# Side-chain changes in a minibinder against a bacterial cupin

The target is a bacterial ChrR-like cupin domain-containing protein. Its site combines a loop bearing aromatic and charged residues, a nearby strand, and a helix with several acidic side chains.

Target sequence: MTSTRTAETPLHSFDDRNMRWYRLGDFEHFVFAMLDVDTEKLIVDFILKFPAHEQIFLHRHLALTNTLVVQGEHRLYEPDGSLQEIRPVGSYTSSPPGAPHREGAGDGGGVVFYSVRGKDGVLFEGLDEDLSVNVTLSLDDFVGAYEEQKKAR

Starting 88-residue minibinder: LSLKGKISVKVIDKEGNVKLVEAKGKESPLRKVFSDETVEILKRIAEEGSEISPELKEELKKALEKEGYKLKNLFVLGPSTFPLAPEQ

Folding the sequences together gives this model.
């Protein structure tokens, strides 16, 4: 059989009821799914789902990060939890490495696609309230998460 | 003996100094800082995955106290990172 027919795909519009969601370690206030990782081109693609009004851990991005809000809204917060920015559905943002922040969603929650690009090694630093590092997440950690996700299916 | 994932351990010593020790694939970074007892507990934590039993976490805290550390943060990204798919 040739593949000239349209192949059935589970998600054309990122309906989160059709996604299989995973925890990334013991991080709270989001679930995630790996979409792709390319260690030669230094690209990590993943998607996060935030419940309404929760804020994830304080962190900083060490690499260029492109985001697309696919459902609900994405909210960025200052380290103290005060609102910094609201990104409605359909927002595409290209962000260089930046200051520490928190992330979350509004009343209806949010689903956000992330593409982290152009850096090997450490991509994120999870931070304590005094801005000291609690954990690092590297490109290789996302490779491992992707491999574990594939086994879990 | 290797680790099947990643573990990040943040401790504070008696002098107030903070240490972050991360190990992935190999246990030697842990052995450079912690006693054999503590390392064996950490290896079990890393192999059990992200859902750490309260009992095992308490074992870790006690072992760290014996060697002068207080646990500040513990993160595991191990072979059992799979969460349940939530049903609405």
């Amino acid at each position: 059989m040739t593949s000239t027919r349209t192949a059935e795909t589970p998600l054309h519009s990122f309906d989160d009821r059709n996604m299989r969601w995973y925890r990334l370690g013991d991080f709270e206030h989001f679930v995630f799914a790996m979409l792709d990782v390319d260690t030669e081109k230094l690209i990590v693609d993943f998607i996060l789902k935030f419940p309404a009004h929760e804020q994830i851990f304080l962190h900083r991005h060490l690499a260029l990060t492109n985001t697309l809000v696919v459902q609900g809204e994405h909210r960025l917060y200052e380290p103290d939890g005060s609102l910094q920015e609201i990104r409605p559905v359909g927002s595409y943002t290209s962000s260089p490495p930046g200051a520490p922040h928190r992330e979350g969603a509004g009343d209806g929650g949010g689903v956000v696609f992330y593409s982290v690009r152009g850096k090997d090694g450490v991509l994120f630093e999870g931070l304590d309230e005094d801005l000291s590092v609690n954990v690092t997440l590297s490109l290789d950690d996302f490779v491992g998460a992707y491999e574990e996700q594939k086994k879990a299916r | 003996l290797s680790l099947k994932g990643k573990i990040s351990v943040k401790v504070i010593d008696k002098e107030g100094n903070v240490k972050l020790v991360e190990a992935k694939g190999k246990e030697s970074p842990l052995r450079k800082v912690f006693s054999d007892e503590t390392v064996e507990i950490l290896k079990r934590i890393a192999e059990e995955g992200s859902e750490i039993s309260p009992e095992l976490k308490e074992e870790l805290k006690k072992a760290l106290e014996k060697e002068g550390y207080k646990l500040k943060n513990l993160f595991v990204l191990g072979p059992s990172t799979f969460p349940l798919a939530p049903e609405q």

All structures and outcomes here are model predictions, not experimental results. Each trial modifies the working design, meaning the best so far, and is compared with it. Target residues are marked as such; all others belong to the binder.

## Trial 1: K24Y/N73S

As a result of K24Y/N73S, predicted affinity drops. On the second strand, K24 forms salt bridges with target D140 and D141, whereas tyrosine only rests against the former. The shortened third-strand residue 73 hardly reaches target N134. Lost charge pairing is a likely cost, and the starting design stays.

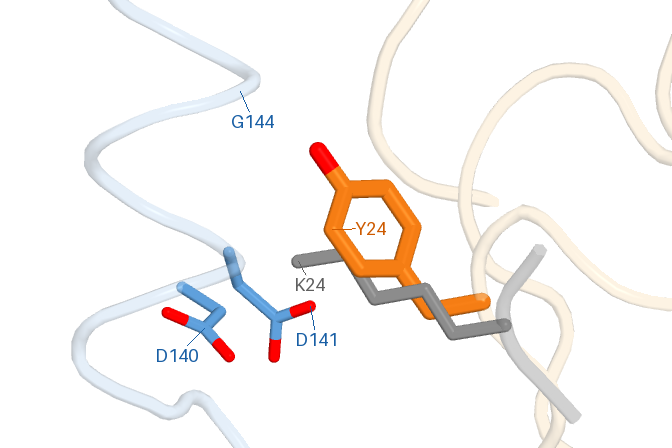
K24Y near target D140 and D141, with the old side chain gray, the new one orange and target residues blue. These views use one predicted model apiece and draw its polar contacts as dashes; the text goes by what most predictions agree on, which may be fewer bonds.

## Trial 2: K10P/L20A

The verdict on K10P/L20A is greatly reduced predicted binding, with no reliable placement. First-strand K10 normally pairs with target D128 and hydrogen-bonds to target S132, V133 and N134, while second-strand L20 covers the last two. Proline cannot make those bonds and may distort the strand; alanine offers less packing surface.

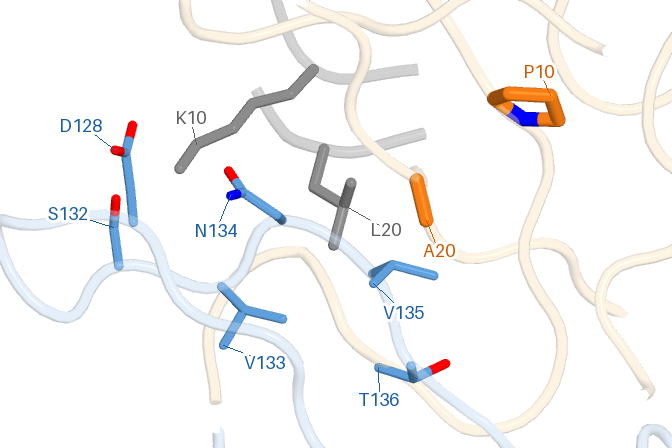
K10P/L20A beside target D128 and S132 through T136.

## Trial 3: G5R/E22V/K32E

Under G5R/E22V/K32E, the modelled interaction is disfavoured. Second-strand E22 hydrogen-bonds to the backbone and side chain of target T136, and valine gives up both bonds. Positions 5 and 32 have no stable target contact before or after, making E22V the main suspect.

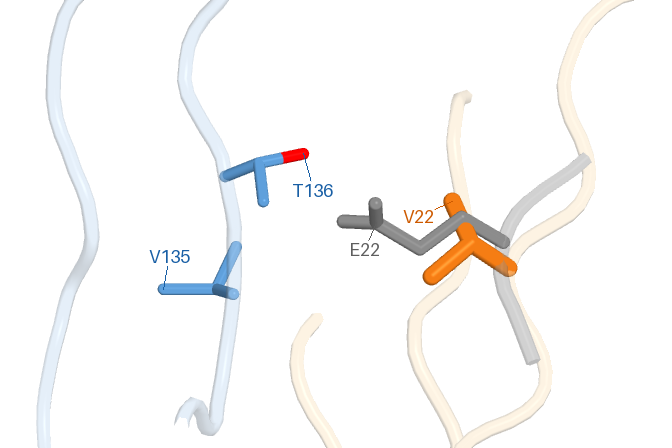
E22V beside target V135 and T136.

## Trial 4: K10R/S50M

Given K10R/S50M, the variant is expected to bind far less well than the working design. No dependable pose emerges. Arginine keeps the charge but may not fit lysine's hydrogen-bond network, or methionine may crowd the spot where loop residue S50 meets target G25.

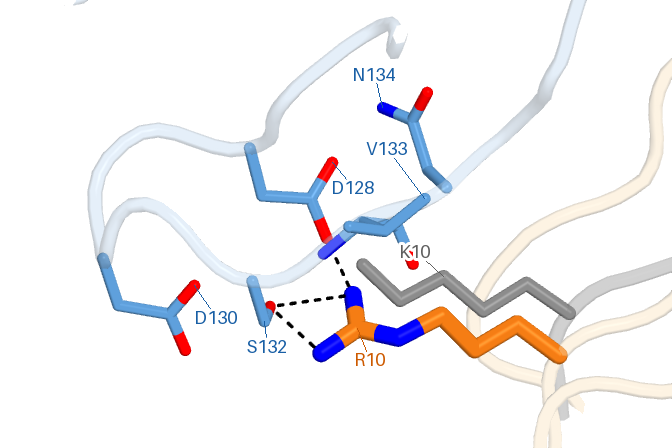
K10R near target D128, S132 and N134.

## Trial 5: E22D/N73W

Following E22D/N73W, predicted binding is sharply reduced, and the binder's placement becomes uncertain. Aspartate may be too short to reach target T136, while tryptophan may be too bulky beside target N134.

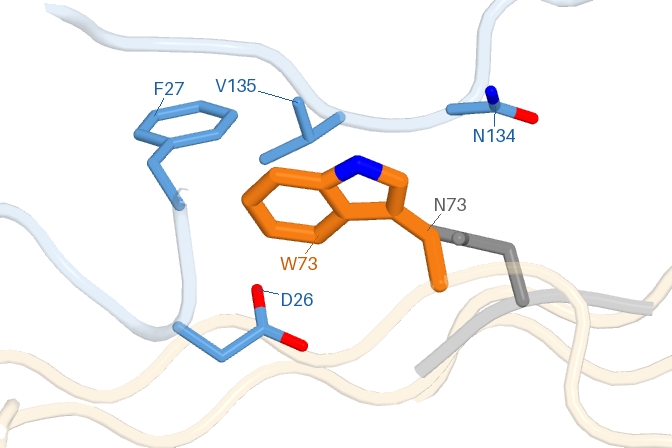
N73W with target D26, F27, N134 and V135.

## Trial 6: S50Q/P79R/A85V

As a result of S50Q/P79R/A85V, predicted affinity is essentially neither gained nor lost. Q50 trades contact with target G25 for a glancing approach to target R23 and D26. Loop positions 79 and 85 lose only marginal contacts, which may explain the tolerance. These substitutions are not carried forward.

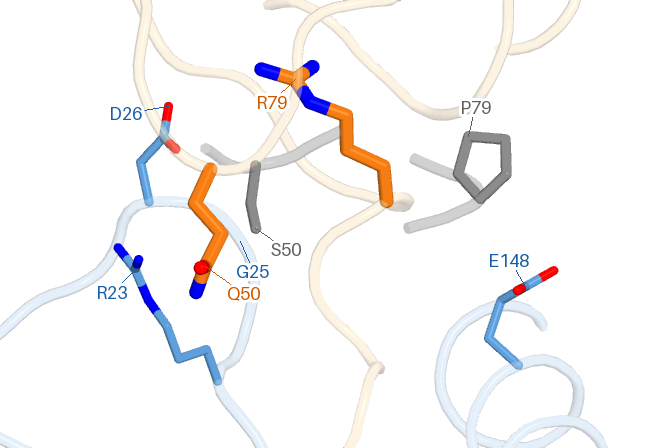
S50Q/P79R with target R23, G25, D26 and E148.

## Trial 7: L20Y/A85M

The computed verdict on L20Y/A85M is reduced binding. Tyrosine keeps leucine's contacts and adds target V135, although K10 stops packing against target V133. Residue 85 remains peripheral. The contacts do not clearly explain the decline.

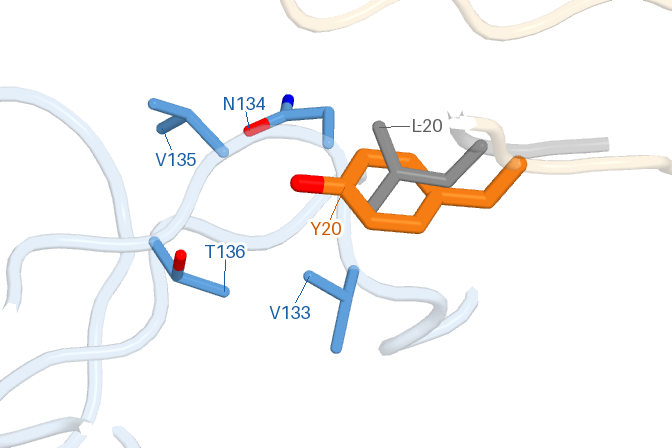
L20Y beside target V133 through T136.

## Trial 8: E22V/L74I/A85L

With E22V/L74I/A85L, the predicted interaction is strongly disfavoured. Valine again removes the hydrogen bonds to target T136, while residue 74 still only brushes target D26. L85 finds no lasting partner, and nearby contacts shift from F82 and P83 to L84 and P86. That rearrangement may compound the loss of E22.

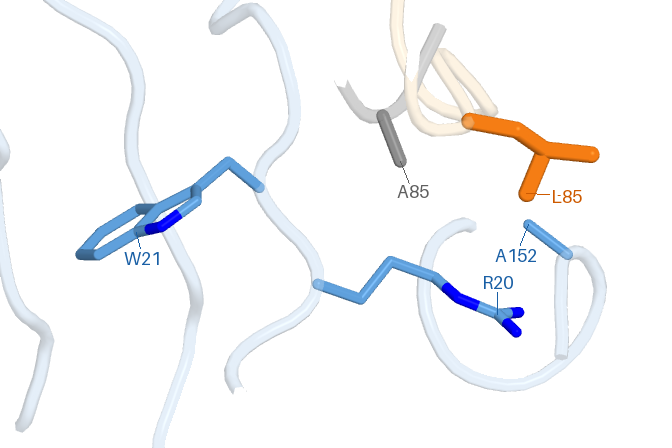
A85L with target R20, W21 and A152.

## Trial 9: E22N/P83A

Given E22N/P83A, binding is expected to fall far short of the working design's, and no convincing complex forms in the model. Asparagine lacks glutamate's reach and charge. Alanine removes a proline ring that lies against target R23 and probably stiffens the binder's tail.

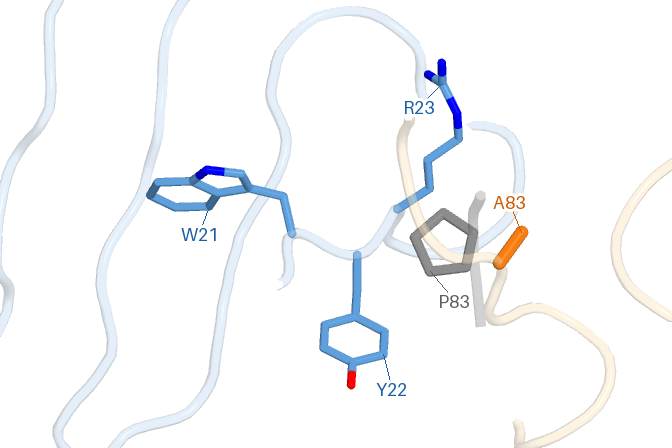
P83A near target W21, Y22 and R23.

## Trial 10: S50A/G78Y/S80L

Following S50A/G78Y/S80L, predicted binding is enhanced. Loop positions 78 and 80 previously offered the target almost nothing. Now Y78 lies against target G144, A145 and E148 and hydrogen-bonds to the backbone of target D141 and A145. L80 nestles among target Y22, F32, A145, E148 and Q149, while A50 touches target G25 and D26.

Small residues on the target helix plausibly leave room for a ring, and leucine suits the neighbouring aromatic surface. The individual contributions are not separated, and all three substitutions enter the working design.

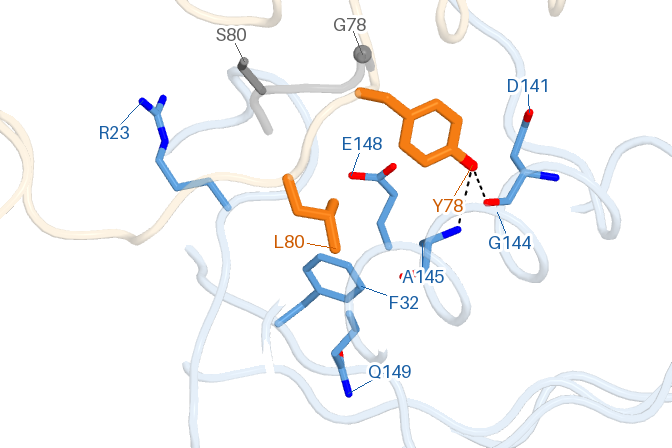
G78Y/S80L with target F32, D141, G144, A145, E148 and Q149.

## Trial 11: T38V/K61E

As a result of T38V/K61E, predicted affinity rises. These positions sit in the binder's second and third helices, without persistent target contact before or after, so the interface does not explain the gain. Both substitutions are kept.

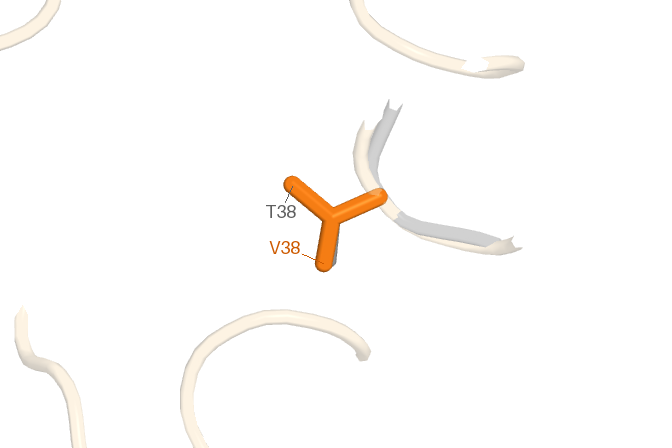
T38V, with no target residue close enough to be drawn.

## Trial 12: L1Q/K6N

The verdict on L1Q/K6N is weaker predicted binding. First-strand K6 forms a salt bridge with target D141 and hydrogen-bonds to the backbone of target T136. Asparagine manages only a hydrogen bond to target D141, and K24 also loses its bridge to target D140. Since residue 1 stays off the interface, poorer charge pairing is the likelier cause.

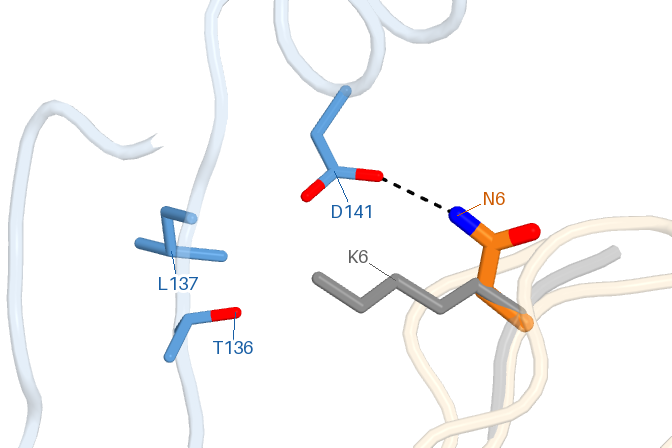
K6N near target T136, L137 and D141.

## Trial 13: K24N/P83V

Under K24N/P83V, the modelled interaction is heavily disfavoured, leaving no trustworthy pose. Neutral asparagine cannot replace lysine's salt bridges. In the working design, P83 sits against target W21, Y22 and V31, so valine may disturb a second patch as well.

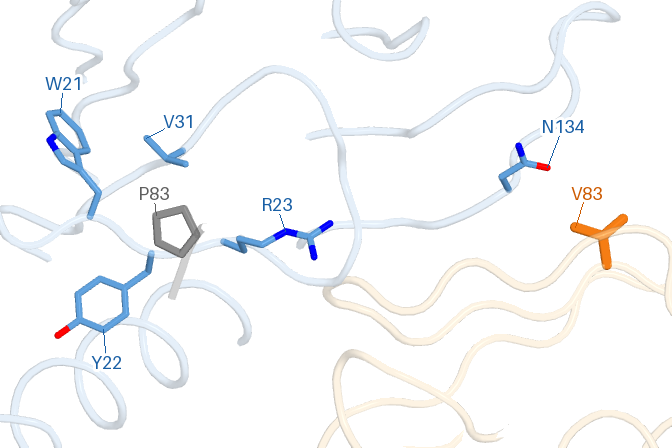
P83V with target W21, Y22, R23 and V31.

## Trial 14: K24R/A50L/Y78F

Given K24R/A50L/Y78F, the variant is expected to bind less well than the working design. Arginine preserves both salt bridges, but phenylalanine lacks tyrosine's hydroxyl and loses the hydrogen bonds to the target helix. L50 keeps contact with target G25 while losing target D26. The missing hydroxyl is a reasonable explanation, though it is not tested alone.

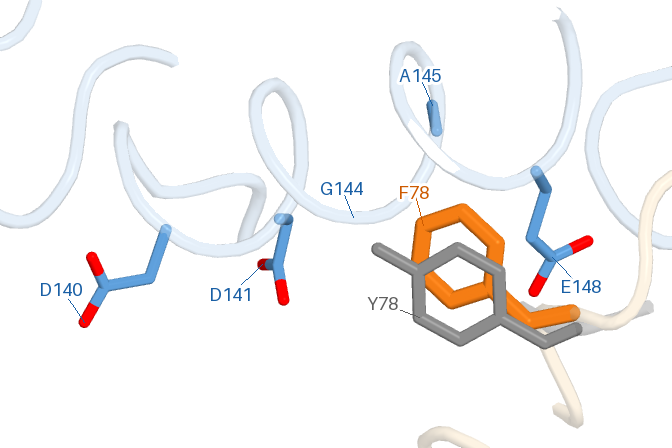
Y78F beside target D141, G144, A145 and E148.

## Trial 15: E22I/L77V

Following E22I/L77V, computed binding is greatly reduced. Isoleucine only grazes target T136, without glutamate's hydrogen bonds. Loop residue 77 shifts its packing from target L24 and D141 to target F27 and L137. Either change may matter, but the result fits the other replacements of E22.

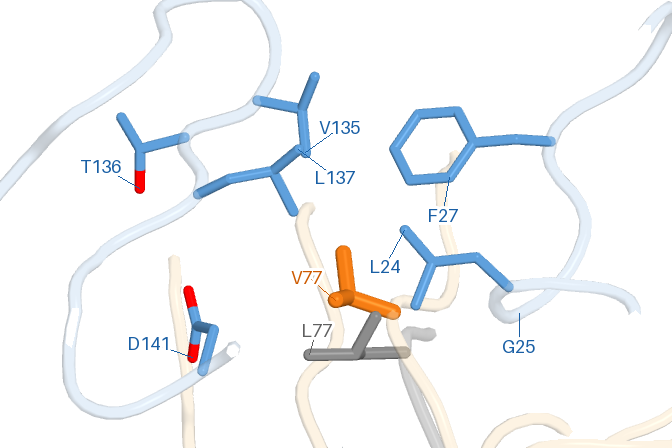
L77V with target L24, F27, L137 and D141.

## Trial 16: K10H/L20Q

As a result of K10H/L20Q, much predicted affinity is lost, and the binder cannot be placed with confidence. Histidine is shorter than lysine and mostly neutral, so it probably pairs poorly with target D128. Glutamine puts a polar group where leucine covered target V133.

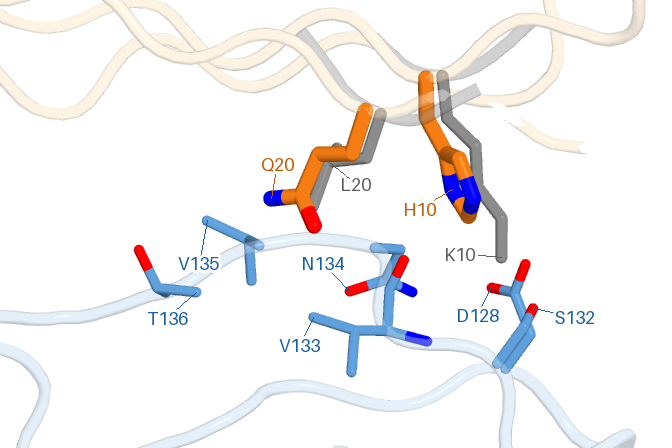
K10H/L20Q near target D128 and S132 through T136.

## Trial 17: E51K/I52R

The verdict on E51K/I52R is improved predicted binding. Loop residue 51 gives up its salt bridge to target R23, while residue 52, previously without a partner, forms one with target D26. That aspartate also gains packing from F75 and hydrogen bonds from the V76 backbone. Engaging it apparently outweighs the lost bridge, and both substitutions are kept.

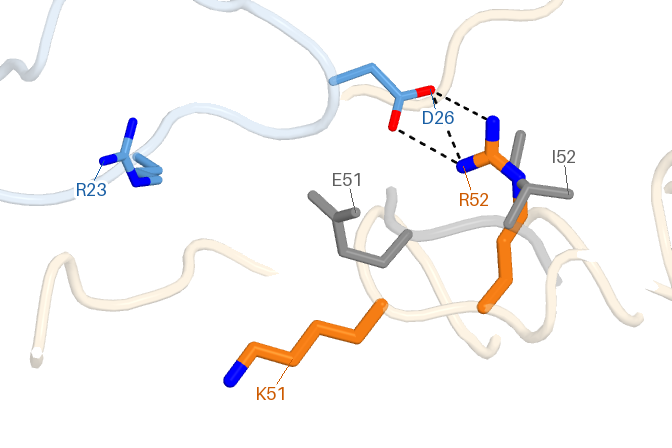
E51K/I52R with target R23 and D26.

## The resulting design

The best design overall carries T38V/S50A/E51K/I52R/K61E/G78Y/S80L. It is predicted to bind far better than the start, with a confidently modelled interface.

Final sequence: LSLKGKISVKVIDKEGNVKLVEAKGKESPLRKVFSDEVVEILKRIAEEGAKRSPELKEELEKALEKEGYKLKNLFVLYPLTFPLAPEQ

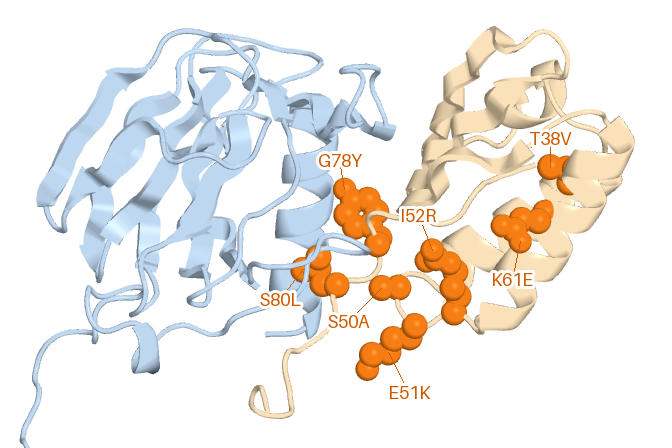
The final complex, with the target pale blue, the binder pale orange and side chains that differ from the start as orange spheres.

## What this target wants from a binder

The predictions favour preserving the binder's polar anchors: K10 for target D128 and the neighbouring strand, E22 for target T136, and positive charges at 6 and 24 facing the acidic start of the target helix. L20, F75, L77 and P83 supply nonpolar packing.

They also favour tyrosine at 78 against the target helix, leucine at 80 beside target Y22 and F32, a small residue at 50, and arginine at 52 for target D26. V38 and E61 accompany a predicted gain without an evident interface role.

Avoid replacing K10 or E22, even with similarly charged residues, removing the charge at 6 or 24, or dropping the hydroxyl at 78. Variants altering L20, N73 or P83 also fare worse in the model. Because every trial combines substitutions, these preferences are inferences, strongest where different replacements at one position point the same way.